Scientist: The target is a bacterial CBS domain-containing protein. What is its site like?

Colleague: It is a mostly helical, hydrophobic patch bordered by loops and charged side chains. All structures and outcomes here are predictions from modelled interfaces, not measurements.

Scientist: The target sequence is MKVQDVIETNACFLHEEDTILHASKFMKEERIRNLPVVDQNKKLVGLITLREIIETMFHNPDQILVRSAMLKQEQVVSVTQDIDLTQAIKIMMENKFGCLPVIDTKGILIGIISEANLLKVLQKYASLPLKS

The starting minibinder, 93 residues long, is SEDEEYEELAERLPKHMAKLYENKDSKNYKKYFKFAIDLLIQALDYLGKEEFGRKLFKNLYKENPELKDEFEKILEEMDEENKELFKKWMKNQ

Co-folded model of the target and the binder:
């Protein structure tokens, strides 16, 4: 089973110029805690989480842009869609992130893997007959 | 763990709200206080630990007794989801 088998291709994302207040509202409305950040060409340039938003409360939050608060590309782990799912799960566990951005060979965001997706996969296996 | 990270963040937000209250005459006070309430509620809702949330608010009010009235006054101006979650956590006060 590969990443492409479980990927969310309609993933929500932010742009670098979005405000932190917009990002917080978007996370609340969509009930998500992690958002990839892209440039004008949809190239992955960062990741923002609820942690990063909460940290802005200590540094003048109302005019902070996503680019200023986000984890930058060198701090973000991403995968390609052809990687084995078990390897992607290992990466998520080691980095303690609730999602992994999935990019193509040009760095273009094509989707995410989230803990919610993996729980849905697990739910399917838990409902299947055990092999004897 | 991710839970431990969100617990730490939830414990820091009340301290920040107390600092905001010390400067409640500032231009953006109410906007920032509402934002802090919203983030605190989101973090507690994610954790789903009602007893942790009740203890956090009890300690906030104990350490900052004047803040209780201000918090509840500003919360009344926020959306119903935030009010309902807060009442849920404070039910056993």
């Amino acid at each position: 089973m590969k990443v492409q088998d479980v990927i969310e291709t309609n993933a929500c994302f932010l742009h670098e110029e979005d405000t932190i207040l917009h990002a917080s509202k978007f996370m609340k409305e969509e009930r998500i805690r992690n958002l990839p950040v892209v440039d004008q060409n949809k190239k992955l340039v960062g990741l923002i989480t609820l942690r990063e938003i909460i940290e802005t409360m200590f540094h003048n939050p109302d005019q902070i842009l996503v680019r200023s608060a986000m984890l930058k590309q060198e701090q973000v782990v991403s995968v390609t869609q052809d990687i084995d799912l078990t390897q992607a799960i290992k990466i998520m566990m080691e980095n303690k992130f609730g999602c992994l951005p999935v990019i193509d060979t040009k760095g273009i965001l094509i989707g995410i893997i989230s803990e919610a997706n993996l729980l849905k996969v697990l739910q399917k296996y838990a409902s299947l007959p055990l092999k004897s | 763990s991710e839970d431990e990270e969100y617990e730490e963040l939830a414990e820091r937000l009340p301290k920040h709200m107390a600092k905001l209250y010390e400067n409640k005459d500032s231009k953006n006070y109410k906007k920032y206080f509402k934002f802090a309430i919203d983030l605190l509620i989101q973090a507690l809702d994610y954790l789903g630990k009602e007893e942790f949330g009740r203890k956090l608010f009890k300690n906030l009010y104990k350490e900052n007794p004047e803040l209780k009235d201000e918090f509840e006054k500003i919360l009344e101006e926020m959306d119903e989801e935030n009010k309902e979650l807060f009442k849920k956590w404070m039910k056993n006060q």

Each variant is made from the incumbent, the best design so far, and compared with it. What does Leu13Phe/Phe35Ile do?

Colleague: It ranks far worse. The binder's Leu13, on helix 1, rests against target Ile54 and Met57, while its Phe35, on helix 2, nestles among target Ile20, Leu21, Ser24, Ile53, Met57 and Pro61. The variant cannot be placed reliably. Both edits stay hydrophobic, so shape probably matters.

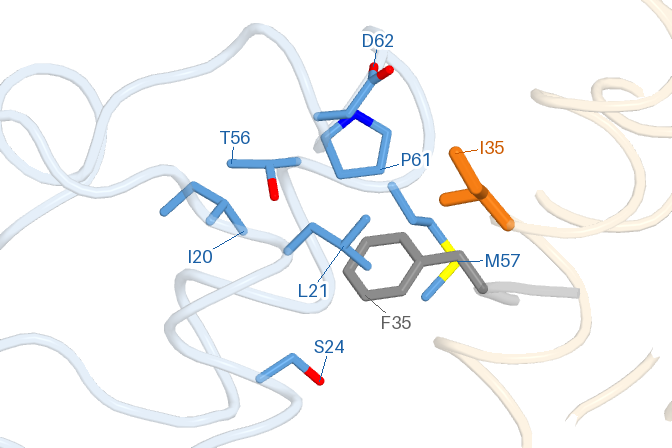
Phe35Ile, with the old side chain gray, the new one orange, and target residues including Ile20, Leu21 and Pro61 blue. Each close-up shows one of several predicted models, with close polar atoms joined by dashes; the text goes by what most predictions agree on, which may be fewer bonds.

Scientist: And Tyr6Phe/His16Asn, both on helix 1?

Colleague: That ranks worse. Binder Tyr6 lies against target Leu50, whereas phenylalanine only grazes target Arg51. Binder His16 touches target Met57 and Phe58 and hydrogen-bonds to the Met57 backbone. Asparagine keeps only Phe58, perhaps for lack of reach.

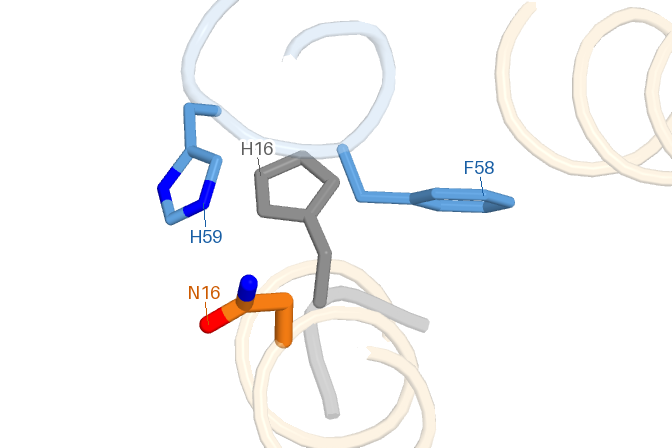
His16Asn near target Phe58 and His59, with the old binder overlaid on the new pose.

Scientist: What about Lys31Val/Asp38Gln on helix 2?

Colleague: Far worse, with no dependable placement. The edits remove the charges behind two salt bridges, binder Lys31 to target Asp62 and binder Asp38 to target Lys28. Those pairs may help align the helix.

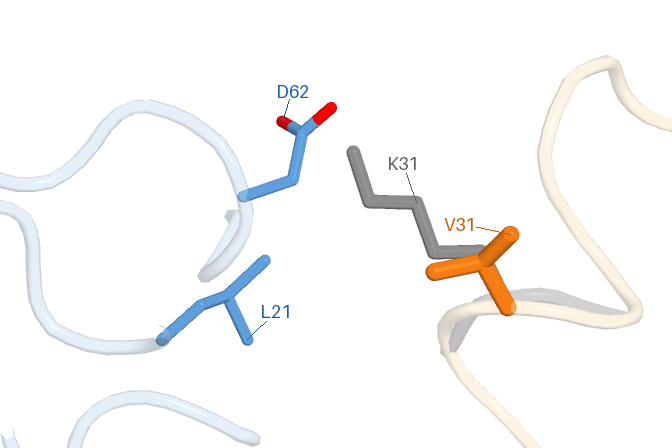
Lys31Val near target Leu21 and Asp62, overlaid on the earlier pose.

Scientist: How does Arg12Met/Ala36Tyr fare?

Colleague: It ranks worse. On helix 2, tyrosine turns a faint touch on target Met57 into packing and a backbone hydrogen bond. But on helix 1, methionine gives up arginine's salt bridge to target Glu55 and its contact with Phe58, which may outweigh that gain.

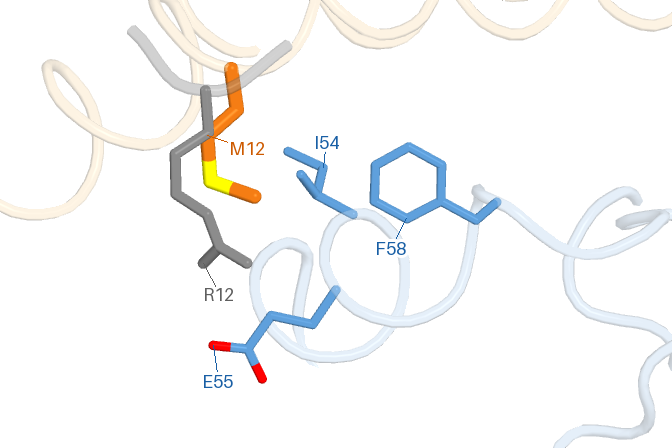
Arg12Met beside target Ile54, Glu55 and Phe58.

Scientist: And Glu2Tyr/Tyr46Lys?

Colleague: Also worse. Near the binder's N-terminus, Tyr2 touches target Arg33 and hydrogen-bonds to Asn34, but glutamate's salt bridge to Arg33 is gone. On helix 2, Lys46 replaces aromatic packing against that arginine with a positive charge, which probably repels it.

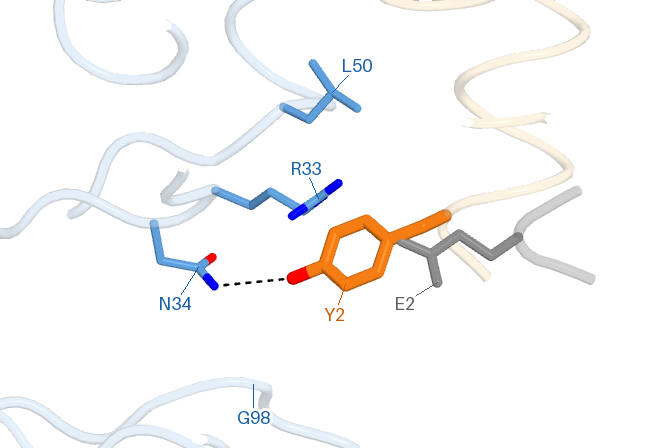
Glu2Tyr near target Arg33 and Asn34, with the old binder overlaid on the new pose.

Scientist: What happens with Tyr32Gln/Tyr46Gln?

Colleague: It ranks better and becomes the incumbent. On helix 2, Gln32 trades tyrosine's contacts with target Pro61 and Asp62 for hydrogen bonds to the backbone of Phe58 and His59. Binder Gln46 stays against target Arg33 and adds hydrogen bonds to it. Flexible amides plausibly suit these target loops, though the gain belongs to the pair.

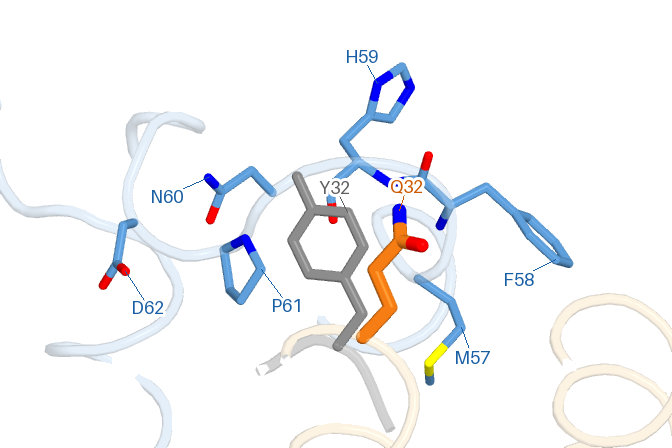
Tyr32Gln beside the target stretch from Met57 to Asp62.

Scientist: From there, Phe35Met/Asp45Gln?

Colleague: The variant ranks far worse, and its position is uncertain. Helix 2 loses both the ring seated in the target's hydrophobic patch and Asp45's salt bridge to target Arg31. Either loss could be responsible.

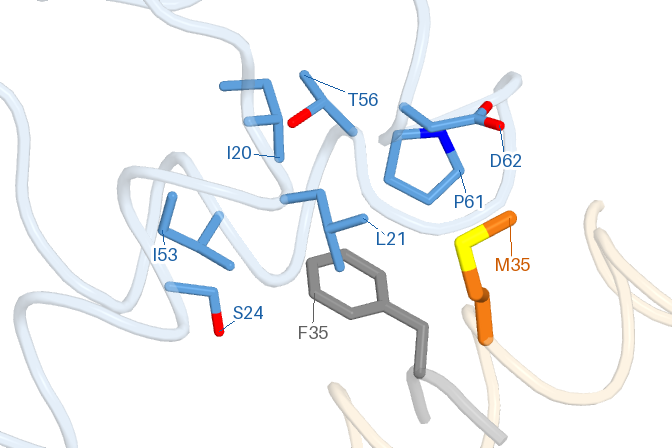
Phe35Met amid target Ile20, Leu21, Ile53 and Pro61.

Scientist: How about His16Phe/Gln32Asn?

Colleague: Far worse again, with no trustworthy arrangement. Phenylalanine lacks histidine's polar nitrogens beside target Met57 and Phe58, and asparagine may be too short for glutamine's hydrogen bonds to the target backbone.

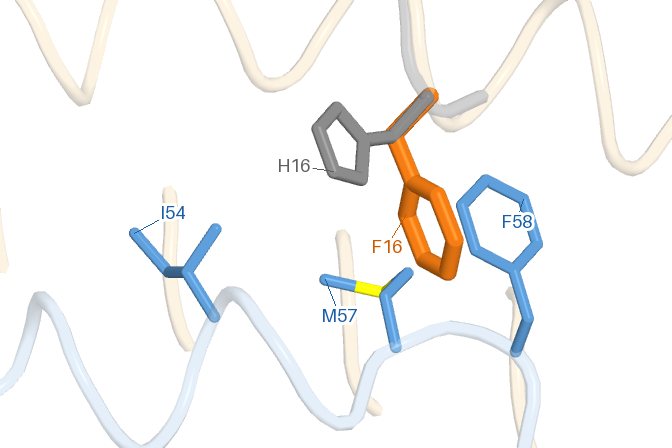
His16Phe near target Ile54, Met57 and Phe58, overlaid on the earlier pose.

Scientist: And Glu8Ser/Arg12Gln on helix 1?

Colleague: This ranks far worse. In the incumbent, binder Glu8 pairs with target Arg51, and binder Arg12 with target Glu55. With both binder residues neutral, no clear docking emerges, suggesting that complementary charge helps orient this helix.

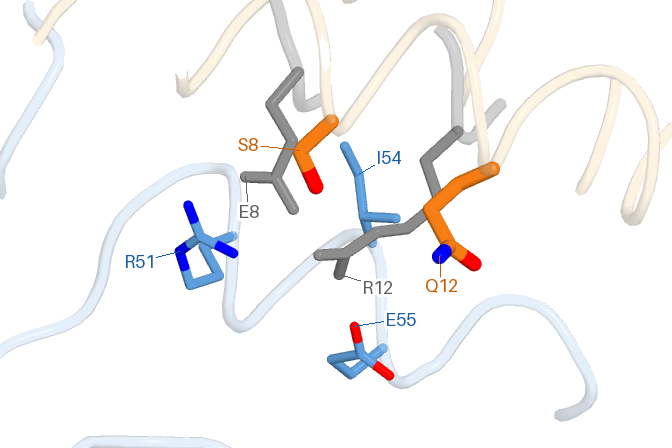
Arg12Gln/Glu8Ser near target Arg51, Ile54 and Glu55, overlaid on the earlier pose.

Scientist: What does Glu8Gln/Glu81Gln give?

Colleague: Roughly a tie, so the incumbent stays. Binder Gln8 loses the bridge to target Arg51, while Gln81, on helix 5, settles against target Lys28. That bridge looks dispensable, which points tentatively to binder Arg12 as the costlier loss in the previous variant.

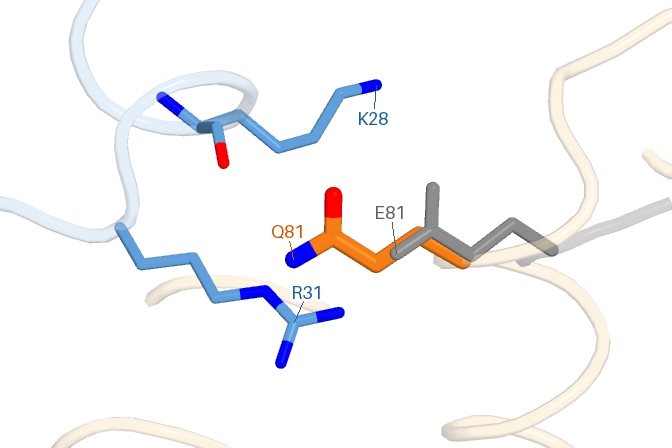
Glu81Gln beside target Lys28 and Arg31.

Scientist: And Phe35Leu/Asp45Ala?

Colleague: It comes out far worse, without a reliable fit. Leucine may not fill the target's hydrophobic patch as a flat ring does, but alanine also removes the bridge to target Arg31, so the causes remain entangled.

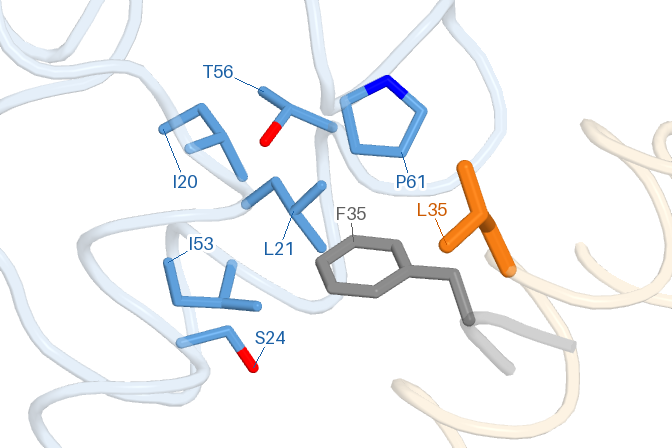
Phe35Leu amid target Ile20, Leu21, Ile53 and Pro61.

Scientist: What about Asp3Gly/Leu20Ile/Asp45Leu?

Colleague: Those rank far worse. Binder Ile20 keeps leucine's contacts with target Met57 and Phe58. However, binder Gly3 and Leu45 lose the salt bridges to target Arg33 and Arg31, respectively, and find no lasting partners. The missing acids seem the likelier cause.

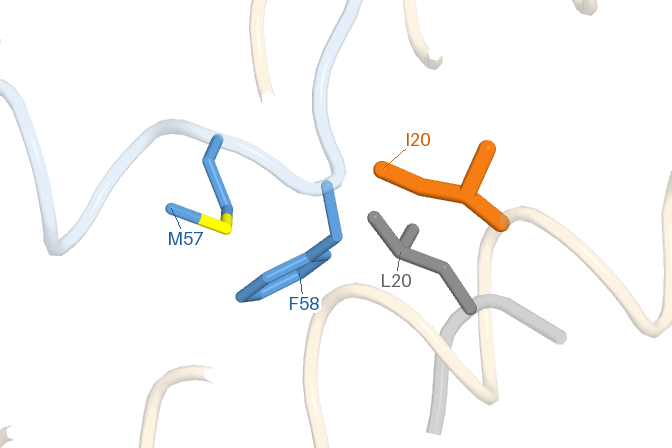
Leu20Ile beside target Met57 and Phe58.

Scientist: How does Ser1Asp/Lys19Arg compare?

Colleague: It ranks worse. The binder's terminal Asp1 merely brushes target Lys96. On helix 1, Arg19 loses lysine's contact with target Phe58, and neighbouring Leu20 comes away from target Met57 and Phe58. That reduced hydrophobic cover may explain it.

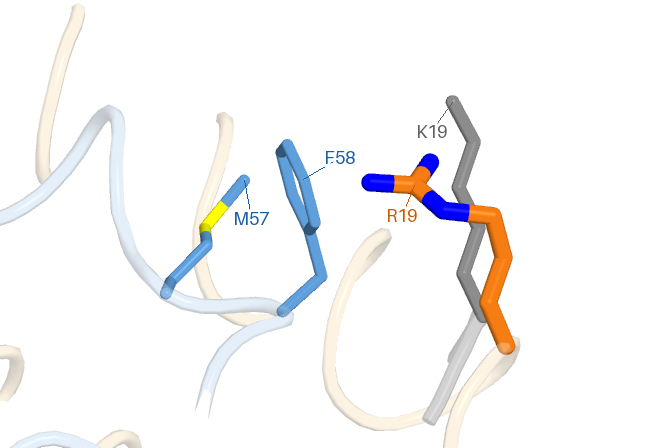
Lys19Arg with target Met57 and Phe58.

Scientist: And Tyr6Glu/His16Trp/Lys31Asn?

Colleague: Far worse, and the binder's placement is unresolved. It loses the ring lying against target Arg33 and Leu50, along with the bridge to target Asp62, while tryptophan may crowd target Met57 and Phe58. No single edit can be blamed.

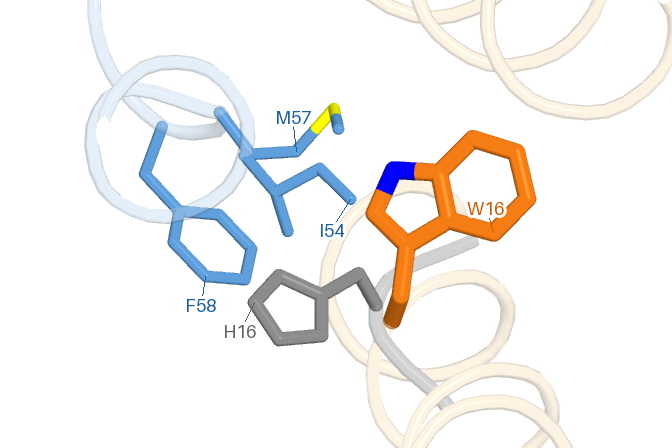
His16Trp near target Ile54, Met57 and Phe58, overlaid on the earlier pose.

Scientist: What comes of Gln46Tyr/Glu81Leu?

Colleague: The ranking is about level, and neither edit is kept. Restoring tyrosine preserves packing against target Arg33 without the hydrogen bonds, while leucine leans on target Lys28. Binder Gln32 may therefore matter more than Gln46 in the earlier gain, unless the leucine compensates here.

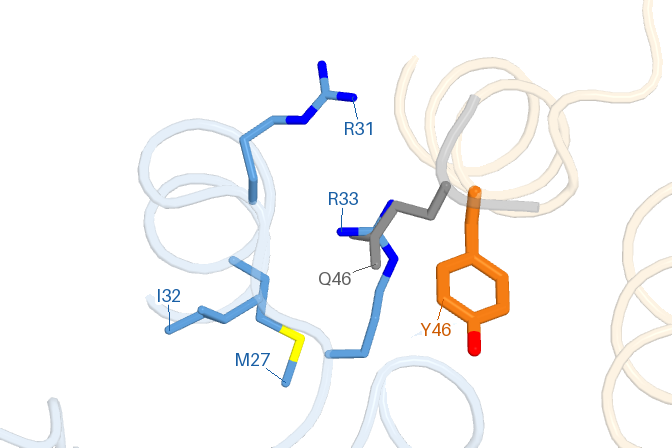
Gln46Tyr beside target Met27, Arg31, Ile32 and Arg33.

Scientist: And Leu9Asp/Lys19Val on helix 1?

Colleague: This pair ranks better and is carried forward. Binder Asp9 gives up leucine's contact with target Ile54, but stays against Leu50 and Arg51 and adds a salt bridge to that arginine. Binder Val19 keeps the contact with target Phe58. An acid by the arginine and a hydrophobe by the ring could both help.

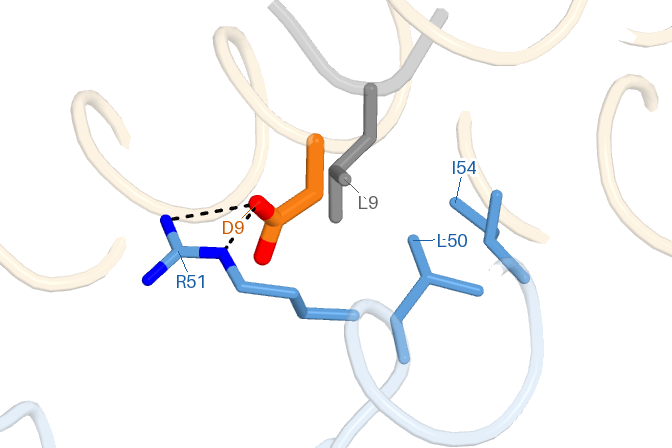
Leu9Asp beside target Leu50, Arg51 and Ile54.

Scientist: What about Gln42Met/Tyr61Phe/Glu81Asp?

Colleague: It ranks better, making it the new incumbent. On helix 2, Met42 retains contact with target Lys28 and also reaches Met27, whose backbone gains a hydrogen bond from binder Gln46. Binder positions 61 and 81 have no stable target contact before or after. Added nonpolar packing is a plausible reason, but the edits are not separated.

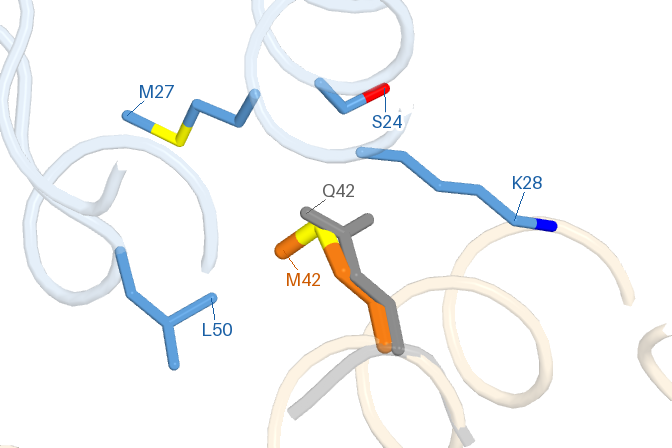
Gln42Met with target Ser24, Met27, Lys28 and Leu50.

Scientist: Which design is best overall?

Colleague: That one, carrying Leu9Asp/Lys19Val/Tyr32Gln/Gln42Met/Tyr46Gln/Tyr61Phe/Glu81Asp. It ranks far better than the start, and its interface is predicted with confidence.

Its sequence is SEDEEYEEDAERLPKHMAVLYENKDSKNYKKQFKFAIDLLIMALDQLGKEEFGRKLFKNLFKENPELKDEFEKILEEMDEDNKELFKKWMKNQ

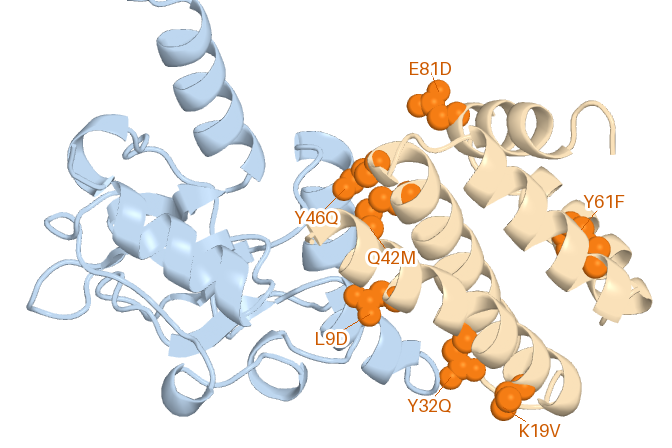
The whole final complex, with the target pale blue, the binder pale orange, and side chains that differ from the start as orange spheres.

Scientist: So what does this target want from a binder?

Colleague: The predictions favor a hydrophobic centre supplied by helices 1 and 2. Binder Phe35 sits among target Ile20, Leu21, Ile53 and Pro61, while binder Leu13, His16, Val19 and Leu20 cover target Ile54, Met57 and Phe58. They also favor methionine at binder position 42 beside target Met27, and glutamine at 32 for the target's loop backbone. Binder position 46 appears to accept glutamine or tyrosine.

Around the rim, they favor opposite charges: binder Asp3, Asp9, Asp38 and Asp45 facing target Arg33, Arg51, Lys28 and Arg31, respectively, and binder Arg12 and Lys31 facing target Glu55 and Asp62. Binder positions 8 and 81 look more tolerant.

Since the edits come in groups, advice on any single position is an inference. With that limit, the predictions argue against neutralizing those rim charges, putting lysine beside target Arg33, or replacing binder Phe35 or His16, even with seemingly similar side chains.